The starting design is a nanobody of 113 residues, set against a mostly helical surface of a DUF4332 domain-containing protein from Cyanophyceae. Nothing here is measured: the structures are predicted, and each effect comes from comparing the modelled interfaces.

Target sequence: MTNLQNIPKNSHPLSQLPGIPQEMADKFAASNLTHTHTLLQHCSTPQATETLAHQLQITPPQLKKWVVMANLAQLPSVGCEYCGLLLHAGIISPSQLAQTPFPRLHQQIIRLQVATTRRRDLAPSLQAVQKWVKEARSLVQQS

Starting design: QVQLVESGGGLVQPGRSLRLSCAASGYTFSLAYLAWYRQAPGKQRELVASINLDGITIYADSVKGRFTISRDNGKNTVYLQMNSLKPEDTAVYYCNVGLFDYWGQGTQVTVSS

A model of the two together, with the target as the first chain:
């Protein structure tokens, strides 16, 4: 079924979130949760997140992982490409990202990349990370 | 805000062990990046060990094989098991959550004969 709602700029299909199993994407779709913005709307409070997790038959921490990724993906330069990297580097919200010194975040990303892939050259540049932090600050100021 | 309470430090002889604990509150602990840093007098604070939400650990070369970081999400607590302690490990040890620039009092570890 096709949703008739307008899709906001910077909303992405949930199926594009890094590491999401097809089975899980199908569960979201069956509940009419097809995009990052609709997931965020349904998970606006901790209680709502727990309720949805129980409805989807997954643990609340597992659902919150995807809610965090959805929230970070709304930043244009982060998107679905980098929301997972940010989560695994220790960033769980745009508000936290906005408060994080970008050189320190870049250093943590380098450490993580070396630990997992041994490829420093694949890590985002310092300038890319700076842009993510600036976008997060702008988002927080608008709210 | 995040609240961090480090404990478990003390004065010990070389070759002995200590276990540091850090209780954290005010943060979504199960998703958190957790780390131990240390700062010796006159030196910059340095990363000792870290663990992410998936359990990926990072250790400073100077402590590999001797120190182990772990987390207990049920107790909102991160640990540092320090074995085979050396005088060079003498420092104030700090825990850190989520890359925030919050530093508590820390816990003193002194290794001397």
């Amino acid at each position: 079924m096709t949703n008739l709602q307008n899709i906001p700029k910077n909303s992405h299909p949930l199926s594009q979130l890094p590491g999401i199993p097809q089975e899980m994407a199908d569960k979201f779709a069956a509940s009419n949760l097809t995009h990052t913005h609709t997931l965020l709307q349904h998970c606006s409070t901790p209680q709502a997140t727990e309720t949805l997790a129980h409805q989807l038959q997954i643990t609340p921490p597992q659902l919150k992982k995807w809610v965090v990724m959805a929230n970070l993906a709304q930043l244009p330069s982060v998107g679905c490409e980098y929301c997972g990297l940010l989560l695994h580097a220790g960033i769980i919200s745009p508000s936290q990202l906005a408060q994080t010194p970008f050189p320190r975040l870049h250093q943590q990303i380098i450490r993580l990349q070396v630990a997992t892939t041994r490829r420093r050259d694949l890590a985002p540049s310092l300038q890319a990370v700076q842009k993510w932090v600036k976008e997060a600050r702008s988002l927080v100021q608008q709210s | 805000q995040v609240q961090l309470v480090e404990s478990g430090g003390g004065l010990v002889q070389p070759g002995r062990s200590l276990r540091l604990s850090c209780a954290a509150s005010g943060y979504t602990f199960s998703l958190a990046y957790l780390a131990w840093y240390r700062q010796a007098p006159g030196k910059q604070r340095e990363l000792v060990a870290s663990i992410n939400l998936d359990g990926i650990t990072i250790y400073a070369d100077s402590v590999k094989g001797r120190f182990t970081i772990s987390r207990d999400n049920g107790k909102n607590t991160v640990y540092l098991q320090m074995n085979s302690l050396k005088p060079e490990d003498t420092a104030v040890y700090y825990c850190n959550v989520g890359l925030f620039d919050y530093w508590g009092q820390g816990t003193q570890v002194t290794v001397s004969s």

Residues are numbered sequentially along each chain, rather than by an antibody scheme. The binder's CDR1 reaches target Lys64, Gly90, Ile92, Gln96 and Gln108. CDR2 lies across target Leu87, His88 and the helix running from Arg111 to Thr116, with binder Asp54 forming a salt bridge to target Lys65. CDR3 gathers around target Arg104, which pairs with binder Asp101. From the framework, Leu47 and Trp103 rest against target Arg111 and Arg104 respectively.

The first design combines L31Q in CDR1 with G98D in CDR3. Leu31 leans on target Lys64, and the backbone of Gly98 hydrogen-bonds to target Gln96. The predicted binding outcome, with the starting design as the point of comparison, is a large loss. The variant has no reliable placement on the target. Glutamine may be too polar for the hydrocarbon stem of the lysine, or aspartate may restrict a loop that needs glycine's flexibility, but the effects cannot be separated.

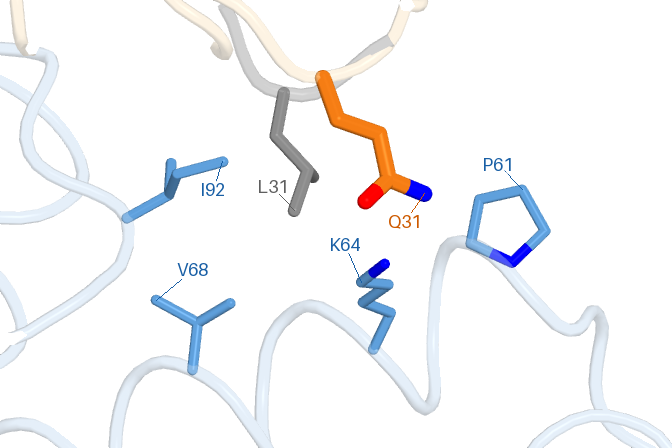
L31Q with the variant laid onto the earlier design's pose, showing the old side chain in gray, the new one in orange, and target Pro61, Lys64, Val68 and Ile92 in blue. Throughout, dashed lines are the polar contacts of just the one model drawn; the text counts only contacts that most of the models share.

Two changes are made to the binder: Y27W in CDR1 and Y102F in CDR3. Tyr27 lies against target Ile92 and hydrogen-bonds to Gln96, while Tyr102 only grazes target Gln99. The computed outcome for binding is essentially no change. Trp27 moves to target Lys64, binder Thr28 takes over at Ile92, and Phe102 makes no lasting contact. The contacts appear to be traded evenly, and the starting design remains the running best.

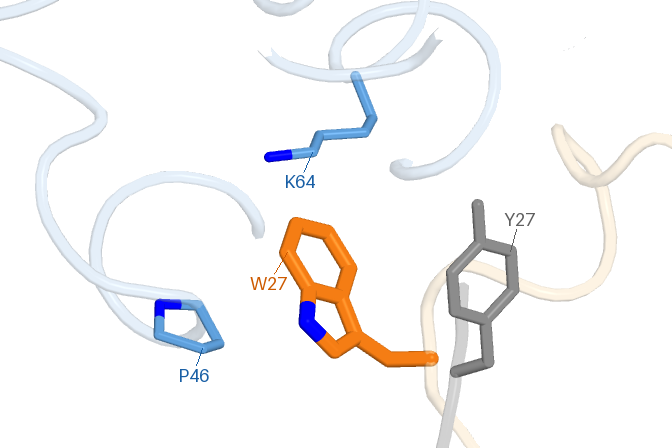
Y27W with the old binder laid onto the new pose, beside target Pro46 and Lys64.

L99I alters a CDR3 leucine whose side chain meets target Gln108 and whose backbone hydrogen-bonds to target Arg104. Predicted affinity following the edit turns out far lower. The model cannot settle on a bound arrangement. Isoleucine has the same size and hydrophobicity but branches closer to the backbone, so this site probably depends on shape.

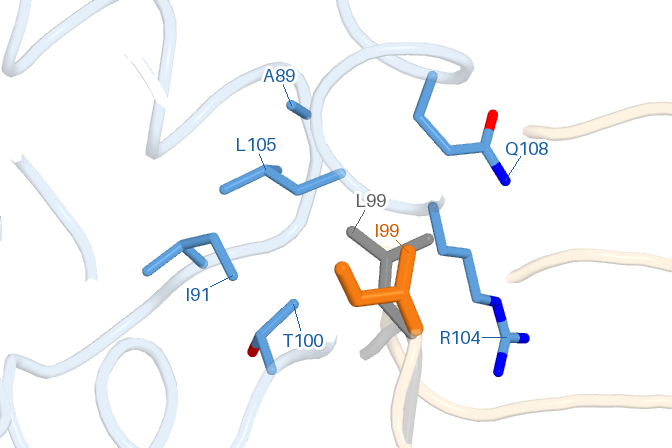
L99I among target Ala89, Ile91, Thr100, Arg104, Leu105 and Gln108.

N96R and F100L come together in CDR3. Asn96 hydrogen-bonds to target Arg104, as does the backbone of Phe100, whose ring covers target Gln96. Against the running best, the predicted outcome is a large gain. Leu100 now nestles against target Gln99 and Thr100, while the hydrogen bonds from binder Tyr27 and Gly98 to Gln96 disappear. Arg96 sits near the like charge of Arg104, which would ordinarily be unfavorable. A better fit for leucine is plausible, but neither edit is isolated and the contacts do not fully explain the gain. Both are carried forward.

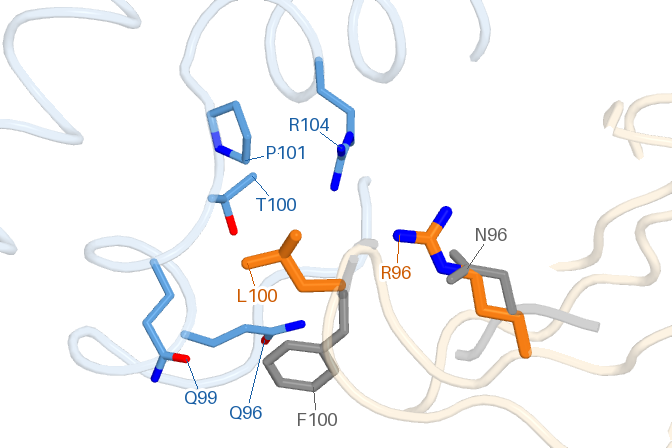
F100L and N96R beside target Gln96, Gln99, Thr100, Pro101 and Arg104.

The next design carries L31N, at a CDR1 leucine that now touches both Lys64 and Lys65 of the target. The modelled outcome for binding is a steep decline. No dependable complex emerges. Lysine has a long nonpolar stem beneath its charged tip, and a short polar amide is probably a poor replacement for leucine against those stems.

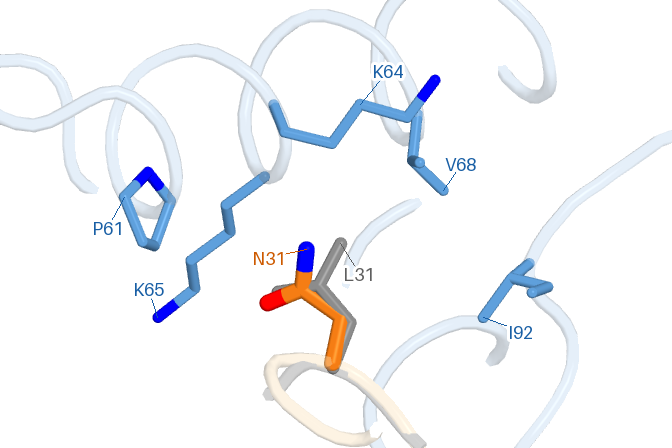
L31N with the variant laid onto the earlier design's pose, near target Pro61, Lys64, Lys65, Val68 and Ile92.

Y27E in CDR1 is paired with N52R in CDR2. Tyr27 has no persistent partner in the running best, whereas Asn52 hydrogen-bonds to the backbone of target His88. Expected affinity turns out much lower. The binder's position becomes uncertain. A long arginine may be unable to reproduce asparagine's close approach to the backbone, though the added glutamate could also be responsible.

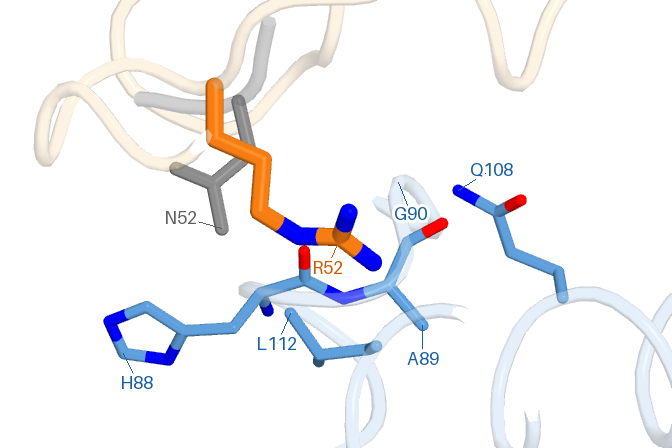
N52R with the variant laid onto the earlier design's pose, near target His88, Ala89, Gly90, Gln108 and Leu112.

L53F replaces the CDR2 leucine that sits against target Lys65, Leu87 and His88. Compared with the running best, the predicted outcome is a gain. Phe53 keeps the same partners. Its broader, flat ring likely covers the lysine stem, the leucine and the histidine ring more fully. This design becomes the running best.

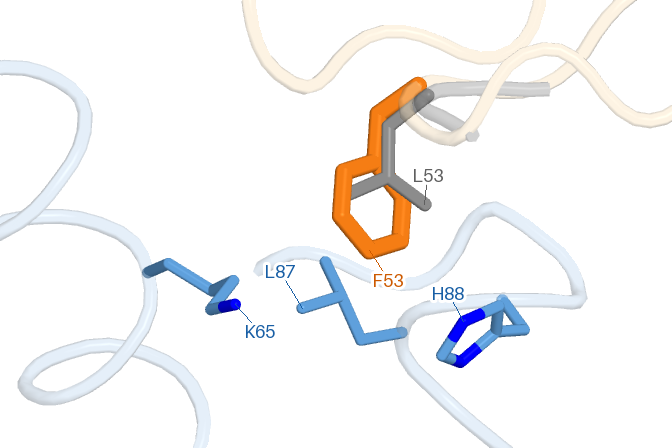
L53F against target Lys65, Leu87 and His88.

Another change is made to the binder: L100W, where the CDR3 leucine contacts target Gln96, Gln99 and Thr100. The computed outcome for binding is a sharp decline. Despite its size, Trp100 only skims Gln99 and Thr100. The rigid indole seems unable to settle into the space that leucine occupies.

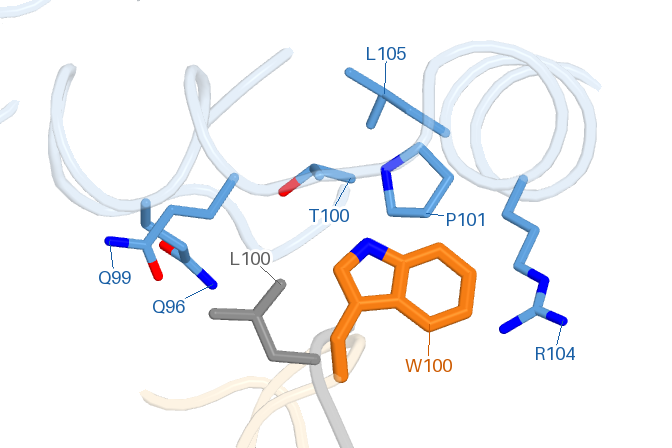
L100W beside target Gln96, Gln99, Thr100, Pro101, Arg104 and Leu105.

Y33T shortens the CDR1 residue that lies over target Gly90 and Gln108. Predicted affinity following this edit turns out lower. Thr33 makes only faint contact with target His88, Ala89, Gly90 and Gln108. Glycine has no side chain to offer, so the binder presumably needs enough nonpolar reach to cover that stretch of backbone, and threonine falls short.

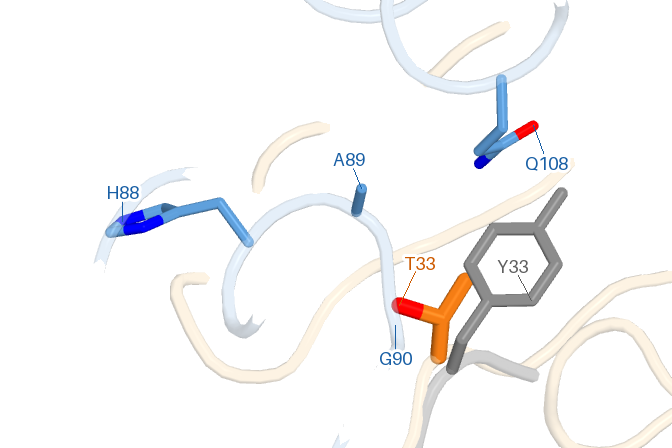
Y33T near target His88, Ala89, Gly90 and Gln108.

L31D puts a negative charge in place of the leucine beside target Lys64 and Lys65. Relative to the running best, the modelled binding outcome is a heavy loss. The variant finds no trustworthy docking position. Although aspartate next to lysines looks attractive, this result and L31N together suggest that nonpolar contact with the stems matters more here than pairing with the charged tips.

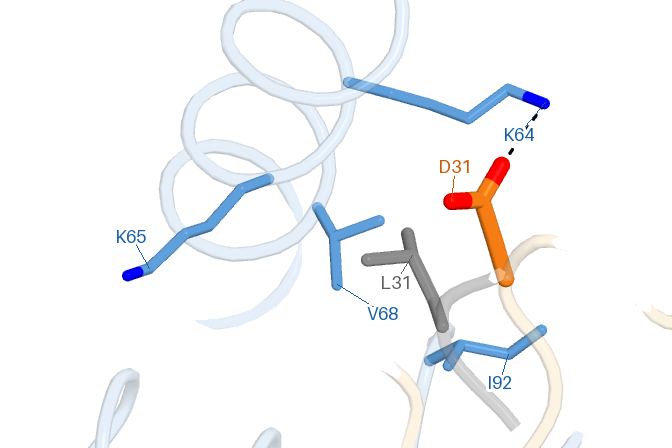
L31D near target Lys64, Lys65, Val68 and Ile92.

Two changes are made next: Y33A in CDR1 and L99Y in CDR3. Tyr33 covers target Gly90 and Gln108. Leu99 by now fits among target Thr100, Leu105 and Gln108, keeping its backbone hydrogen bond to Arg104. The predicted outcome for binding is a large decline. The complex is too uncertain for new contacts to be read. Alanine may leave a gap and tyrosine may crowd the leucine's site; either would agree with the earlier single edits at these positions.

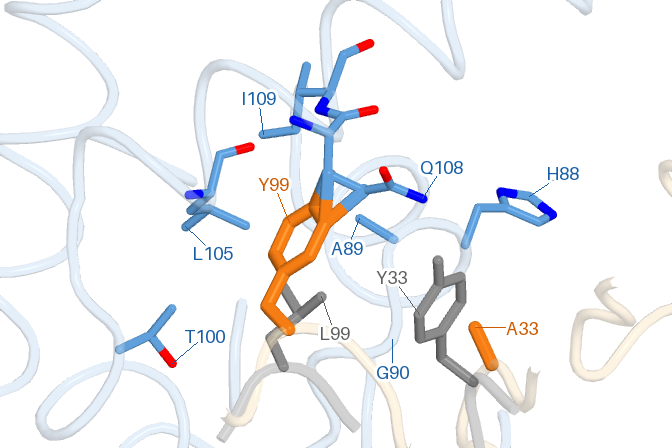
L99Y and Y33A with target His88, Ala89, Gly90, Thr100, Leu105, Gln108 and Ile109.

L100H exchanges the leucine touching target Gln96, Gln99 and Thr100 for a small polar ring. Computed affinity turns out lower. His100 retains the glutamines but loses Thr100. A flat, more polar side chain apparently fills this spot less well than leucine's forked tip.

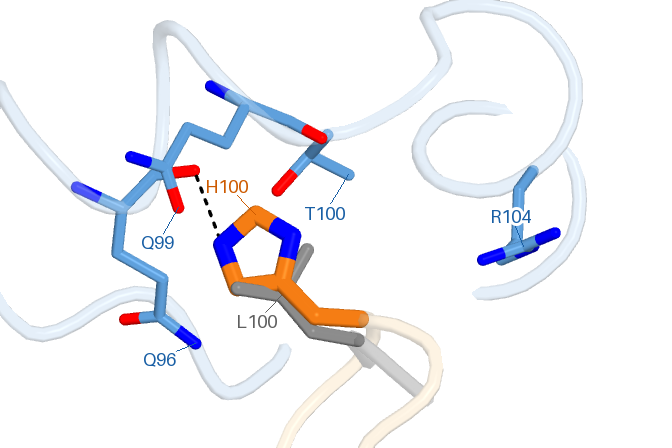
L100H beside target Gln96, Gln99, Thr100 and Arg104.

L100V shortens that same leucine, with its contacts to target Gln96, Gln99 and Thr100, by one carbon. The expected binding outcome against the running best is a loss. Val100 merely brushes target Gln99, Thr100 and Arg104. Hydrophobicity alone seems insufficient without the length to reach the surface.

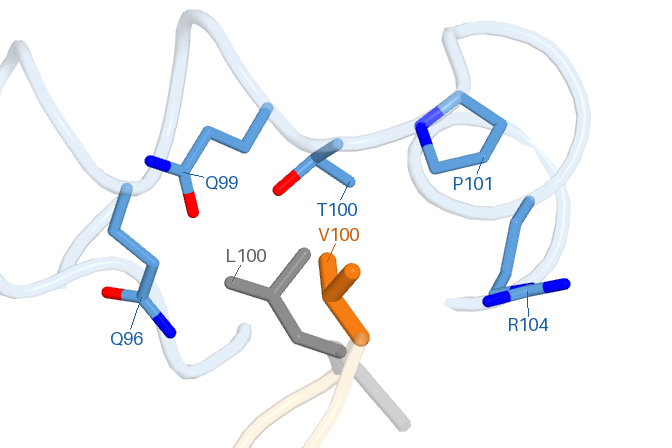
L100V beside target Gln96, Gln99, Thr100, Pro101 and Arg104.

The binder now receives L31D together with F53L. Leu31 rests on target Lys64 and Lys65, and Phe53 on target Lys65, Leu87 and His88. The modelled outcome for binding is a severe decline. No convincing bound position is found. L31D did this by itself, so it is probably enough to explain the result, and returning position 53 to leucine provides no rescue.

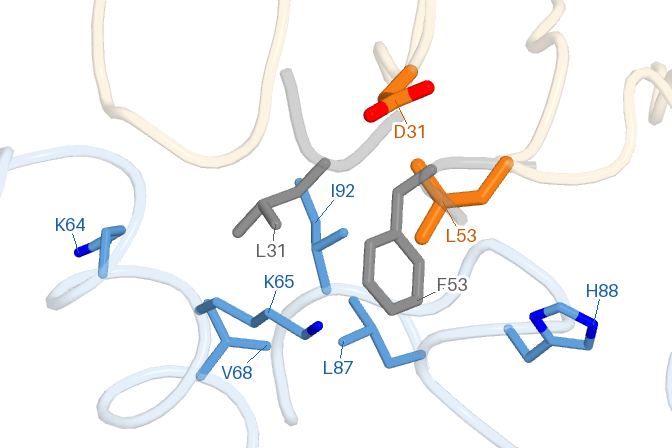
F53L and L31D with target Lys64, Lys65, Val68, Leu87, His88 and Ile92.

L100M offers an unbranched side chain where leucine meets target Gln96, Gln99 and Thr100. Predicted affinity following the edit turns out lower. Met100 holds on to Gln99 alone. Taken with tryptophan, histidine and valine, this suggests that leucine's particular combination of length and branching lets it span the patch.

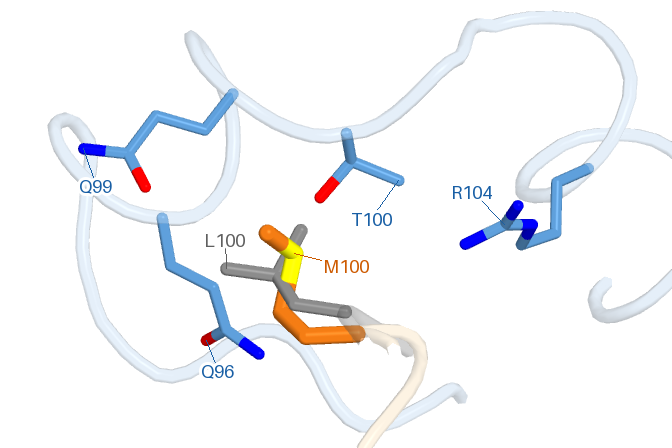
L100M beside target Gln96, Gln99, Thr100 and Arg104.

S30I and Y33Q both fall in CDR1. Ser30 lightly touches target Pro61, and Tyr33 lies on target Gly90 and Gln108. Set against the running best, the computed binding outcome is a large loss. Ile30 makes firmer contact with Pro61, but Gln33 keeps Gly90 while giving up Gln108. A polar side chain at 33 is a plausible cause, although a cost from the isoleucine cannot be excluded.

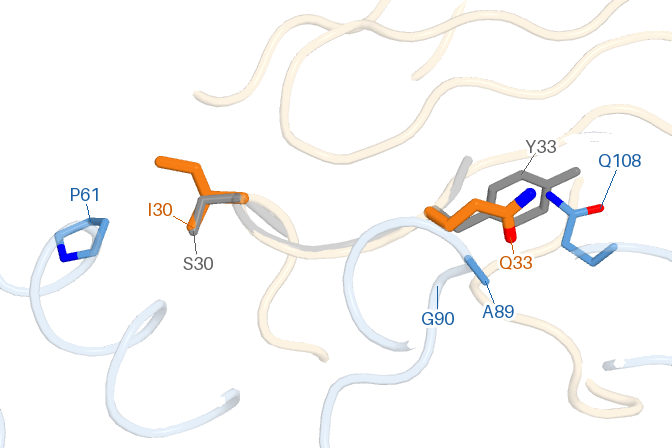
Y33Q and S30I near target Pro61, Ala89, Gly90 and Gln108.

A single change is made to the binder: Y33L, at the tyrosine over target Gly90 and Gln108. The predicted outcome for binding is an improvement. Leu33 preserves both contacts, so the ring and its hydroxyl appear dispensable. Leucine probably supplies the nonpolar bulk that threonine, alanine and glutamine lack, while fitting more easily than tyrosine. The edit joins the running best.

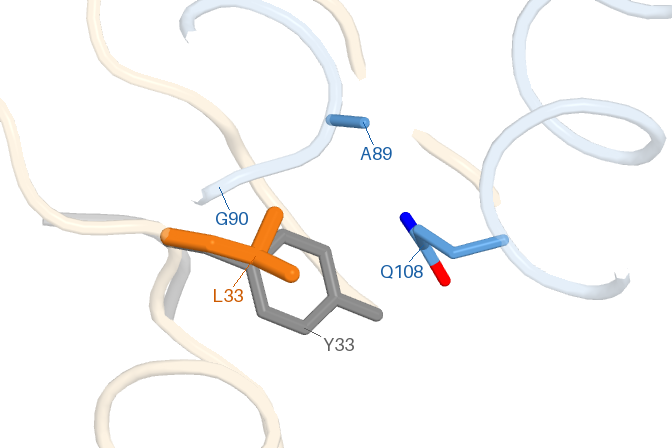
Y33L against target Ala89, Gly90 and Gln108.

I56A trims the CDR2 isoleucine that presses against target Leu112 and Thr116. Modelled affinity turns out far lower. Ala56 has no stable contact with the target, and binder Asn52 also loses its hydrogen bond to the His88 backbone. The isoleucine therefore seems both to cover a hydrophobic spot on the helix and to hold the rest of CDR2 in position.

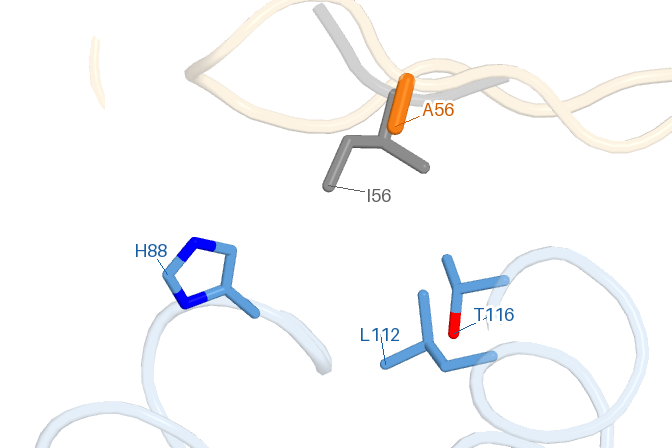
I56A near target His88, Leu112 and Thr116.

The best design overall carries Y33L, L53F, N96R and F100L. It is predicted to bind far better than the starting design, and its interface is modelled with confidence.

Final design: QVQLVESGGGLVQPGRSLRLSCAASGYTFSLALLAWYRQAPGKQRELVASINFDGITIYADSVKGRFTISRDNGKNTVYLQMNSLKPEDTAVYYCRVGLLDYWGQGTQVTVSS

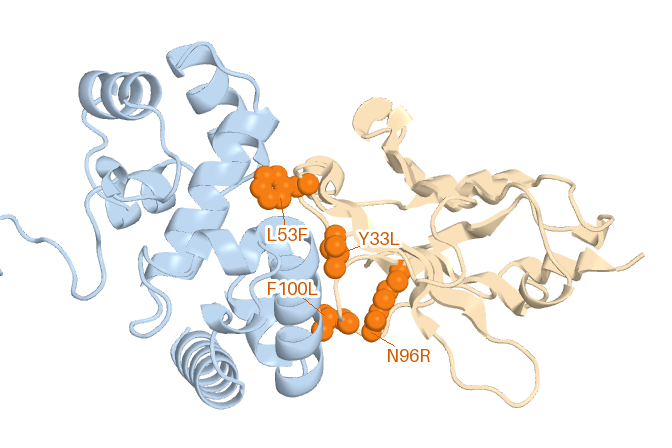
The whole final complex, with the target in pale blue, the binder in pale orange and the side chains that differ from the start as orange spheres.

For this target, the predictions favor closely fitted nonpolar side chains, even against residues usually thought of as polar. In CDR1, that means leucine at 31 against target Lys64 and Lys65, and leucine at 33 over Gly90 and Gln108. In CDR2, it means phenylalanine at 53 against target Lys65, Leu87 and His88, and isoleucine at 56 on Leu112 and Thr116. In CDR3, it means leucine at 99 among target Thr100, Leu105 and Gln108, and leucine at 100 across Gln96, Gln99 and Thr100.

The modelled polar contacts center on target His88, held by binder Asn52 and Asp54, and on target Arg104, held by binder Asp101 and the Leu99 backbone. The aspartates are never varied and Asn52 changes only in a pair, so their individual worth is unknown. Arg96 is likewise retained without separate evidence that it helps. The predictions argue against polar or acidic residues at 31, small or polar ones at 33, truncation at 56, and replacing the leucines at 99 and 100, even with close chemical relatives.